Q: The target is an HTH HARE-type domain-containing protein from Bacillaceae.

Target sequence: MAKKTYAIQLLKMVKDSKKAISYEQAAKSLKASNPQLQDTTKNTLGIKNILERFVEIGTMSKTKAGNYK

Starting nanobody sequence: QVQLVESGGGLVQPGGSLRLSCVASGFSTDSRTGRLMGWFRQAPGKEREGLSLIEDSPNPATSYSDSVKGRFTISRDNAKNTVYLQMNSLKPEDTAVYYCVALEYSGVISGLYWGQGTQVTVSS

Backbone model:
Amino acid sequence: MAKKTYAIQLLKMVKDSKKAISYEQAAKSLKASNPQLQDTTKNTLGIKNILERFVEIGTMSKTKAGNYK
Amino acid sequence: QVQLVESGGGLVQPGGSLRLSCVASGFSTDSRTGRLMGWFRQAPGKEREGLSLIEDSPNPATSYSDSVKGRFTISRDNAKNTVYLQMNSLKPEDTAVYYCVALEYSGVISGLYWGQGTQVTVSS
Repeated sequence: MAKKTYAIQLLKMVKDSKKAISYEQAAKSLKASNPQLQDTTKNTLGIKNILERFVEIGTMSKTKAGNYK
Repeated sequence: QVQLVESGGGLVQPGGSLRLSCVASGFSTDSRTGRLMGWFRQAPGKEREGLSLIEDSPNPATSYSDSVKGRFTISRDNAKNTVYLQMNSLKPEDTAVYYCVALEYSGVISGLYWGQGTQVTVSS
């Protein structure tokens, strides 16, 4: 059974936000919606990795402050 | 190694339809990995544009760009390791090379893979 991905949920969360958000804010919001996702440094850095890959492929961009939109 | 092969491109008139296929091979069989697949396009002189993404769960979440929402539908056949893009109501501005993308992850994205692309031309 494939492991659950949060990538599309993250994408929609960022795109629905009125302001660009940090990876910490994205991780906090994702955990609030997914209680099985523990609030650890490892998981937060994994979420940052996903956001950076979306920037790399062009579905998101980063502001000068390093926030994601 | 993950390989993605697109097919189904071609020449079509405005208002027409095409269905693109992306056959994937070489994905990890480790149950701890997940996959995200999707479609991008690039027209001459323009930046690559993300169109649609789909996850590989039984009731997969999907996303669409505003430029194609309502006209394009992404779907998946897990038995064939294939992702499709049904493109309806095609317009000349849809002319581009269409690329399949795949991302593997296991807590982080461990792989990012692109197909070689298939040309779609919408012209009378």

Every structure and binding effect discussed here is a computed prediction rather than a measurement.

What happens on changing the binder's leucine 103 to tryptophan, in CDR3?

A: The variant is predicted to bind more weakly, so the starting design remains the parent, the best design so far. Leu103 only grazes target Arg53, whereas the larger ring rests against Arg53 and Phe54. Elsewhere, however, binder Glu55 loses target Thr5 and binder Leu112 loses target Glu56, suggesting that the bulk disturbs the surrounding fit.

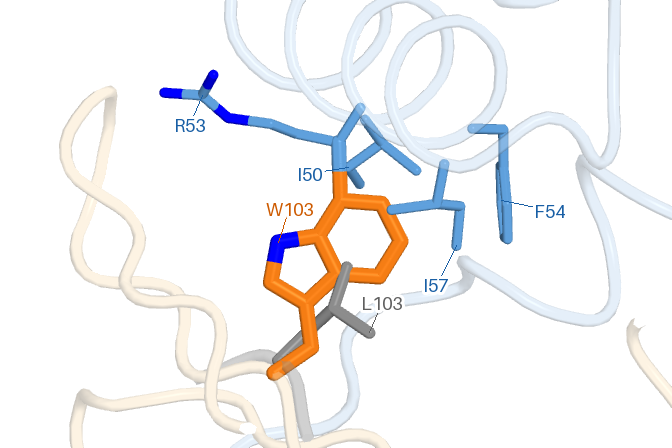
Leucine 103 to tryptophan, with the old side chain gray, the new one orange, and target Ile50, Arg53, Phe54 and Ile57 blue. Here and below, any dashes link polar atoms that lie close in one sampled model; the text goes by what most predictions agree on, which may be fewer bonds.

Q: What about leucine 36 to isoleucine, in CDR1?

A: Predicted affinity is about the same, and the parent stays. Leu36 lies against target Ile8 and Phe54, while isoleucine, which branches nearer the backbone, meets Ala7 instead. Binder Leu103 gains target Ile57, and binder Glu55 loses target Thr5. These gains and losses may roughly cancel.

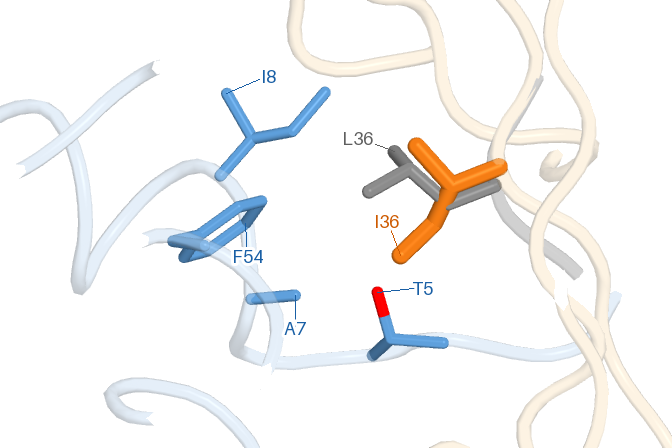
Leucine 36 to isoleucine, beside target Thr5, Ala7, Ile8 and Phe54.

Q: And glycine 34 to tyrosine in CDR1, together with glutamate 55 to valine in CDR2?

A: Predicted affinity is lower, so neither is kept. Gly34 just brushes target Lys3, whereas tyrosine leans on Thr5, and binder position 55 trades target Thr5 for Ile8. The nanobody shifts: its Arg48 gains packing and a hydrogen bond with target Glu56, and its Leu53 replaces its Phe40 against target Thr59. Binder Ala61 leaves target Ile8, and binder Thr62 loses its backbone hydrogen bond to target Lys12. The effects of the two replacements cannot be separated.

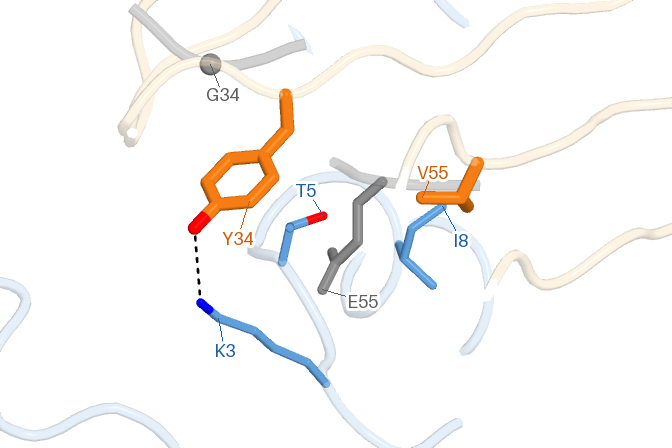
Glycine 34 to tyrosine and glutamate 55 to valine, with target Lys3, Thr5 and Ile8.

Q: How does serine 31 to tryptophan fare, in CDR1?

A: It is predicted to bind more weakly and is set aside. Serine skims target Met1, Ala2 and Lys3, and tryptophan skims only Lys3. Binder Glu55 gains a hydrogen bond to target Thr5, and binder Ser63 meets target Ile8, so the contacts do not readily explain the decline.

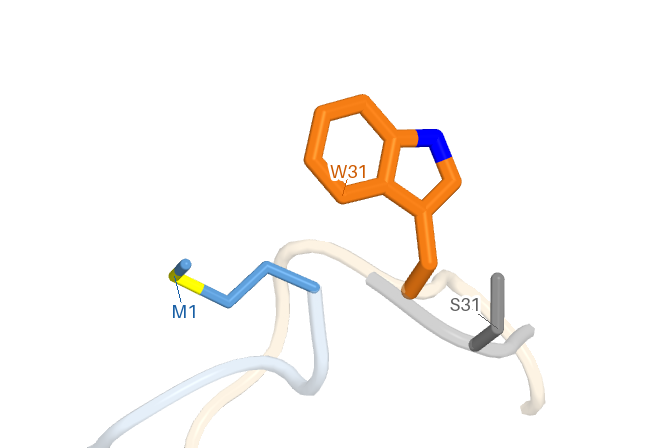
Serine 31 to tryptophan, with target Met1.

Q: What of threonine 62 to isoleucine in CDR2, with valine 108 to tyrosine in CDR3?

A: Predicted affinity is essentially unchanged, and the parent stands. Position 62 bonds to target Lys12 through its backbone, which either residue can supply. Val108 sits against target Asn49, while tyrosine makes a backbone hydrogen bond there and reaches Lys42 and Leu45. Binder Asp56 and Pro58 pick up target Ala2 and Met1, respectively, and binder Glu55 loses target Thr5. Wider contact need not raise predicted affinity.

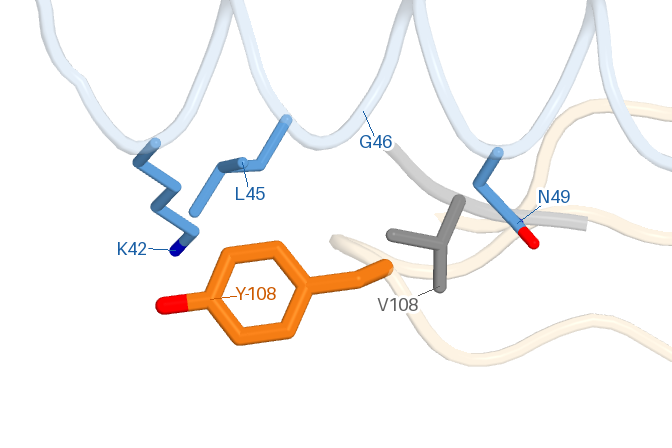
Valine 108 to tyrosine, with target Lys42, Leu45, Gly46 and Asn49.

Q: What does glutamate 55 to serine do?

A: This variant is predicted to bind more tightly and becomes the parent. Glutamate lies against target Thr5, whereas serine sits against Ile8, and the nanobody repositions. In its framework, Arg48 now hydrogen-bonds to the backbone of target Glu56, and Gly50 pairs backbone to backbone with target Ile57. Binder Ser31 adds a backbone hydrogen bond to target Lys4, while binder Phe40 loses target Thr59 and binder Thr62 loses target Lys12.

A small, uncharged residue may let the surfaces settle together. Valine accompanies a similar shift with lower predicted affinity, but that variant also carries Tyr34.

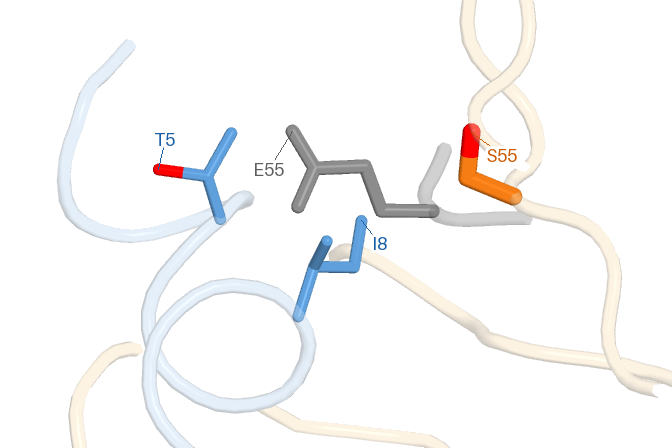
Glutamate 55 to serine, beside target Thr5 and Ile8.

Q: On this parent, what about leucine 112 to glutamate, in CDR3?

A: Predicted affinity is far lower, and leucine stays. Leu112 nestles against target Arg53, Glu56 and Ile57. The variant has no reliable modelled placement, so its contacts are unknown, but a negative charge plausibly sits poorly beside acidic Glu56 and nonpolar Ile57.

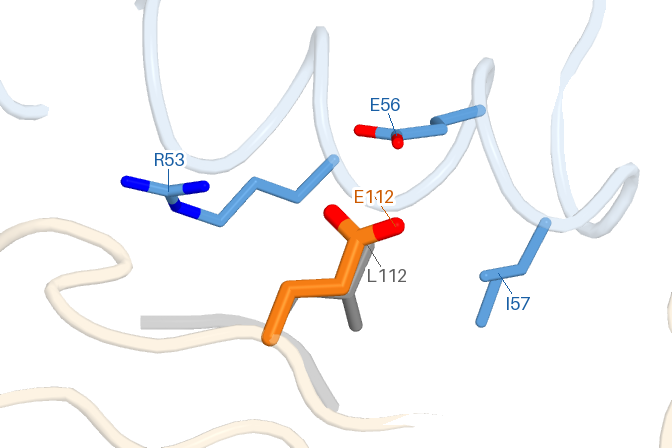
Leucine 112 to glutamate, overlaid on the parent's pose, with target Arg53, Glu56 and Ile57.

Q: And valine 101 to isoleucine with valine 108 to isoleucine, both in CDR3?

A: The pair is predicted to bind more weakly and is dropped. Position 101 touches target Ile57 either way. Position 108 keeps target Tyr6, Asn43 and Gly46 but loses Ile47. Binder Ser110 also loses its packing against target Arg53, as does binder Trp114 against target Ile57. One or both extra carbons may crowd a snug fit.

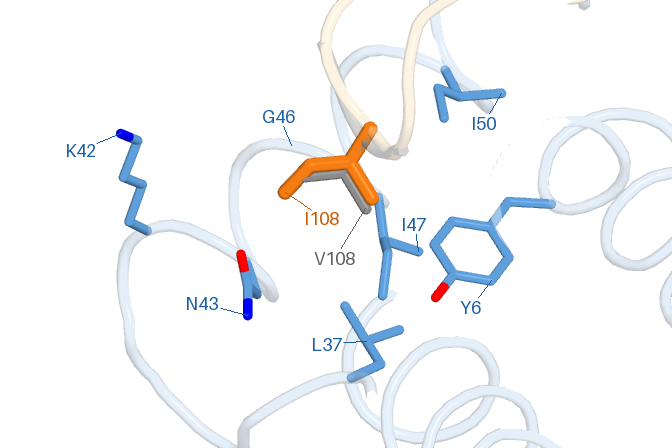
Valine 108 to isoleucine, among target Tyr6, Leu37, Lys42, Asn43, Gly46, Ile47 and Ile50.

Q: How about serine 55 to methionine with leucine 112 to methionine?

A: Predicted affinity is much lower, leaving the parent in place. In the parent, Ser55 meets target Ile8, and Leu112 covers target Arg53, Glu56 and Ile57. The variant cannot be positioned with confidence. Longer, flexible chains might fit either site poorly, but this pair does not show which matters.

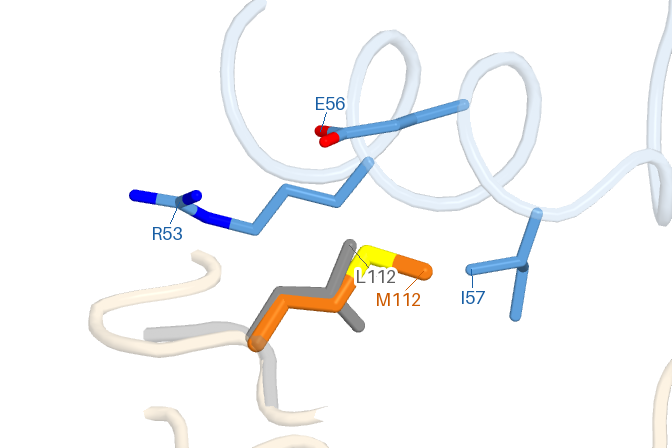
Leucine 112 to methionine, overlaid on the parent's pose, with target Arg53, Glu56 and Ile57.

Q: What comes of arginine 32 to glutamate with glycine 34 to arginine, both in CDR1?

A: Predicted affinity is higher, and both replacements pass into the new parent. Arg32 and Gly34 each only graze target Lys4. Afterwards, Glu32 has no persistent contact, and Arg34 is also just in reach of Lys4. Binder Ser31 loses its hydrogen bond to that lysine, and binder Ser110 loses packing against target Arg53.

These contacts do not explain the gain. Glutamate may suit the target's positive Lys3 and Lys4, but neither replacement can be credited alone.

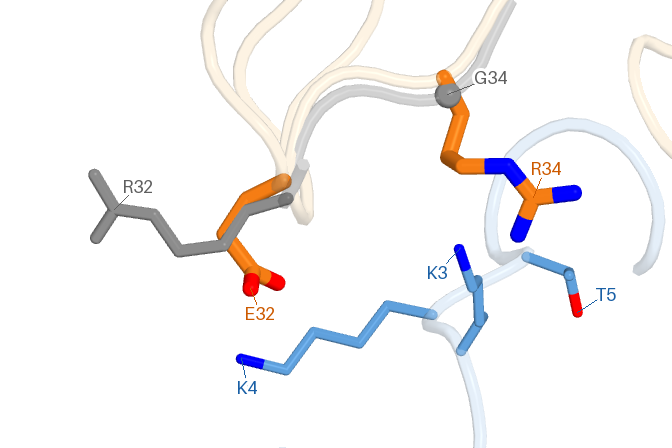
Arginine 32 to glutamate and glycine 34 to arginine, with target Lys3, Lys4 and Thr5.

Q: What about leucine 103 to asparagine with serine 110 to methionine, in CDR3?

A: The variant is predicted to bind far more weakly and is not kept. The parent's Leu103 rests on target Arg53 and Phe54, and its Ser110 hydrogen-bonds to Arg53 through both backbone and side chain. No dependable arrangement emerges for the variant. Losing the nonpolar surface, the hydroxyl or both could be responsible.

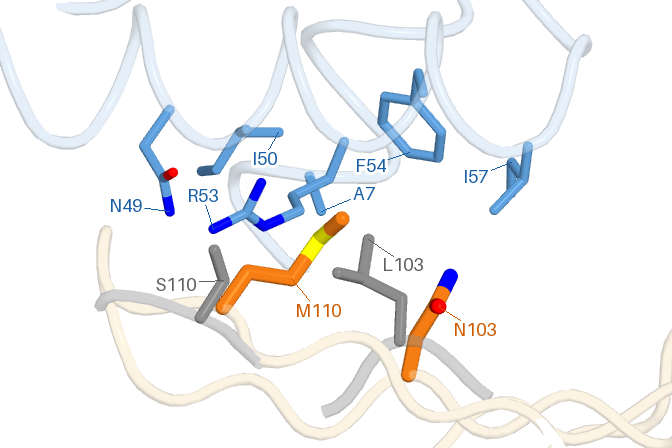
Leucine 103 to asparagine and serine 110 to methionine, with target Ala7, Asn49, Ile50, Arg53, Phe54 and Ile57.

Q: And leucine 112 to methionine by itself?

A: Predicted affinity is far lower, so leucine remains. Methionine touches the same target residues, Arg53, Glu56 and Ile57, so the contacts offer no explanation. Leucine's branched shape may fit more closely, with less flexibility to give up. This replacement could also account for the earlier methionine pair, although the parent differs and Met55 is not examined alone.

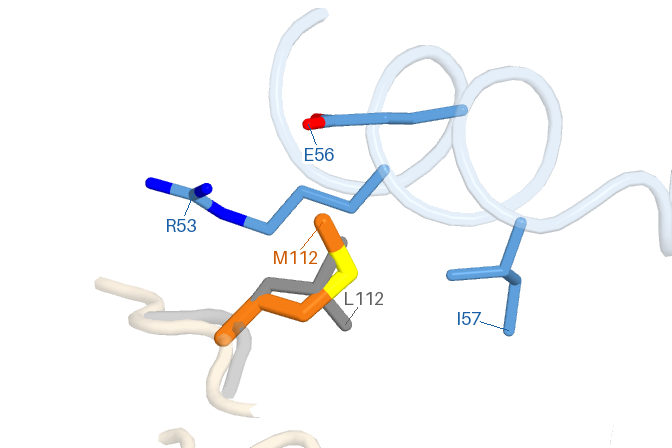
Leucine 112 to methionine, beside target Arg53, Glu56 and Ile57.

Q: What happens with leucine 36 to glycine and leucine 112 to histidine?

A: This pair is predicted to bind much more weakly, and the parent is retained. Leu36 covers target Ala7, Ile8 and Phe54, and glycine has no side chain to do so. Histidine brings a polar ring where Leu112 meets target Arg53, Glu56 and Ile57. Either could undermine nonpolar packing, but the variant's placement is too uncertain to tell.

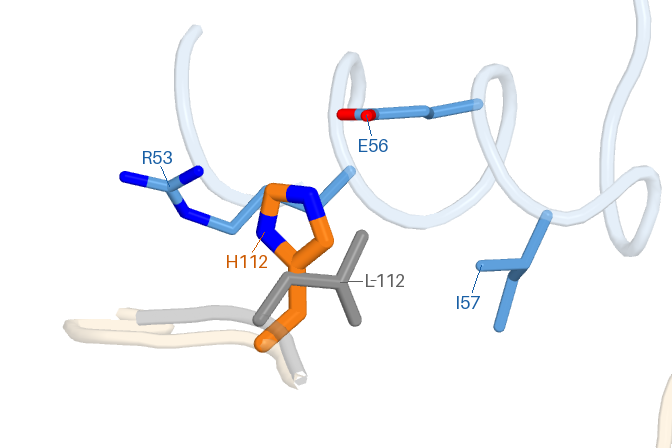
Leucine 112 to histidine, overlaid on the parent's pose, with target Arg53, Glu56 and Ile57.

Q: How does leucine 103 to tryptophan fare on the current parent?

A: Predicted affinity is far lower, a larger setback than on the starting design, and the parent stays. Leucine now already lies against target Arg53 and Phe54, so there may be less room for a large ring. Without a trustworthy model of how the variant sits, that remains an inference.

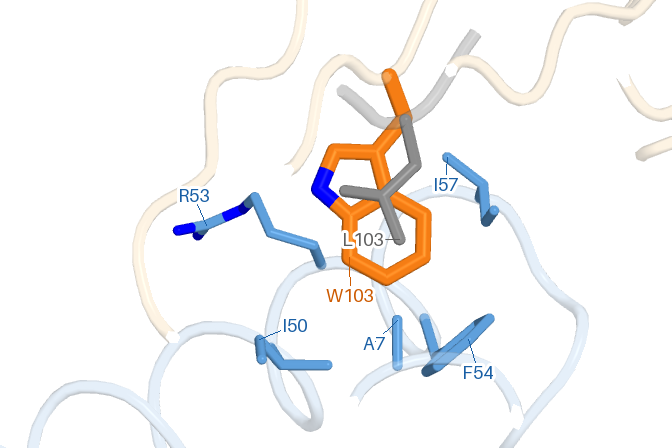
Leucine 103 to tryptophan, with target Ala7, Ile50, Arg53, Phe54 and Ile57.

Q: What about arginine 34 to glutamate?

A: It is predicted to bind far more weakly, so arginine stays. Where Arg34 brushes target Lys4, glutamate lies against Thr5 and Ala7 and hydrogen-bonds to the backbone of Tyr6, Ala7 and Ile8. Binder Asp56 gains a salt bridge with target Lys3, and binder Tyr105 reaches target Ile50.

However, binder Arg35 comes close to the like charge of target Lys3, binder Leu103 loses target Arg53 and Phe54, and binder Val108 loses target Ile47. The new bonds near the start of the target helix may come at the expense of more valuable CDR3 packing.

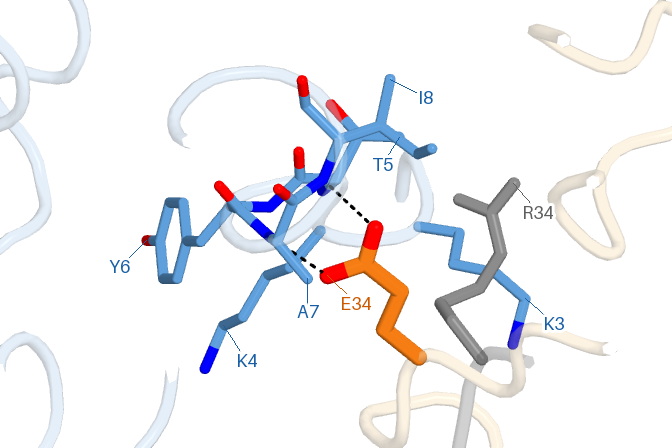
Arginine 34 to glutamate, with target Lys3, Lys4, Thr5, Tyr6, Ala7 and Ile8.

Q: And leucine 103 to lysine?

A: Much lower predicted affinity rules out keeping it. Leucine's contacts are with target Arg53 and Phe54, while lysine's cannot be modelled reliably. A positive charge would probably be unwelcome beside that arginine and in a largely nonpolar contact.

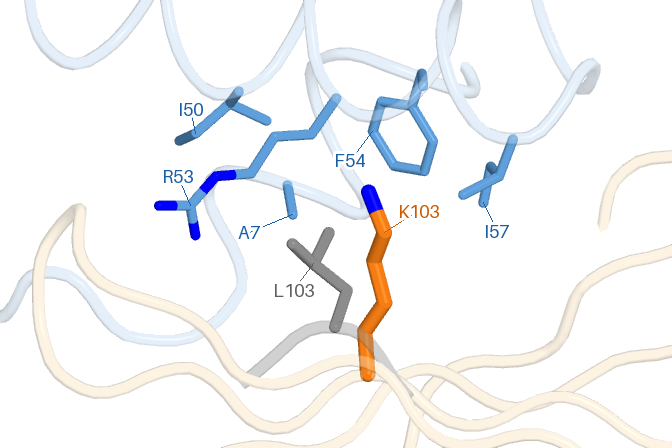
Leucine 103 to lysine, with target Ala7, Ile50, Arg53, Phe54 and Ile57.

Q: What does alanine 61 to phenylalanine do, in CDR2?

A: The variant is predicted to bind more tightly and becomes the parent. Ala61 makes no lasting contact in the previous parent, whereas phenylalanine reaches target Ile8, Leu11 and Lys12. These share one face of a helix, and the ring probably covers their nonpolar surface, including the lysine's hydrocarbon stem.

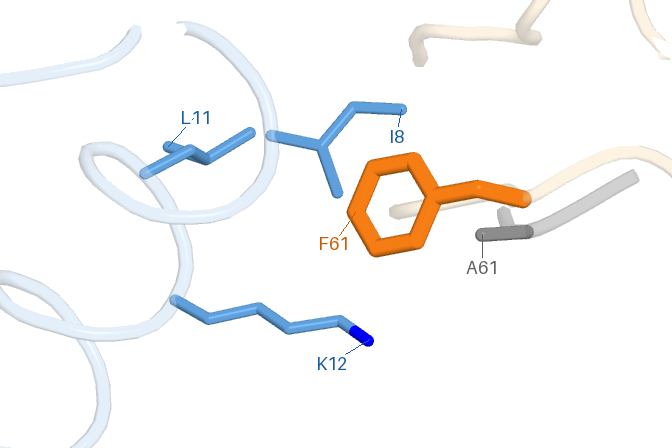
Alanine 61 to phenylalanine, beside target Ile8, Leu11 and Lys12.

Q: Which design ranks highest overall?

A: The one combining glutamate 55 to serine, arginine 32 to glutamate, glycine 34 to arginine and alanine 61 to phenylalanine. It is predicted to bind far more tightly than the start, with a confidently modelled interface.

Its sequence: QVQLVESGGGLVQPGGSLRLSCVASGFSTDSETRRLMGWFRQAPGKEREGLSLISDSPNPFTSYSDSVKGRFTISRDNAKNTVYLQMNSLKPEDTAVYYCVALEYSGVISGLYWGQGTQVTVSS

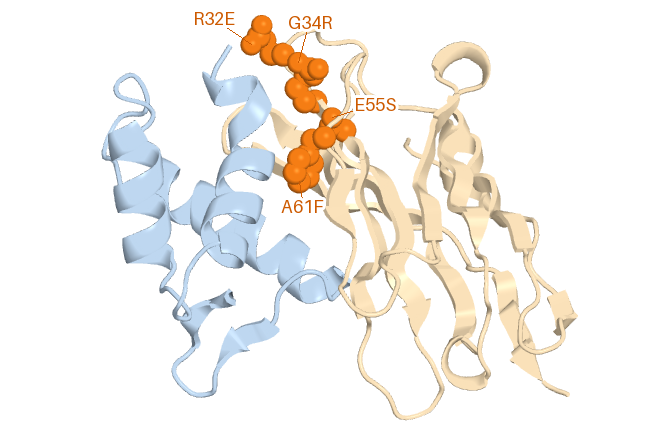
The whole final complex, with the target pale blue, the binder pale orange, and side chains that differ from the start as orange spheres.

Q: What does this target want from a binder?

A: The predictions favor closely fitted nonpolar side chains on its helices. Binder Leu36 and Phe61 cover the area around target Ile8, binder Leu53 and Leu103 meet target Phe54, and binder Phe40, Val101, Leu112 and Trp114 gather around target Ile57. Binder Val108 fits against target Tyr6, Asn43, Gly46 and Ile47.

Around this packing, they favor a small serine at binder position 55 and hydrogen bonds from binder Ser110 to target Arg53 and from binder Arg48, Gly50 and Tyr105 to the target's backbone. Binder Glu32 and Arg34 are favored as a pair. In the final model, Glu32 forms salt bridges with target Lys3 and Lys4, although Arg34 sits near the like charge of Lys4.

They disfavor bulky, polar or charged replacements for binder Leu103, glutamate at 34, and even the mild change to methionine at 112. Added contacts appear most useful when they leave the existing fit intact.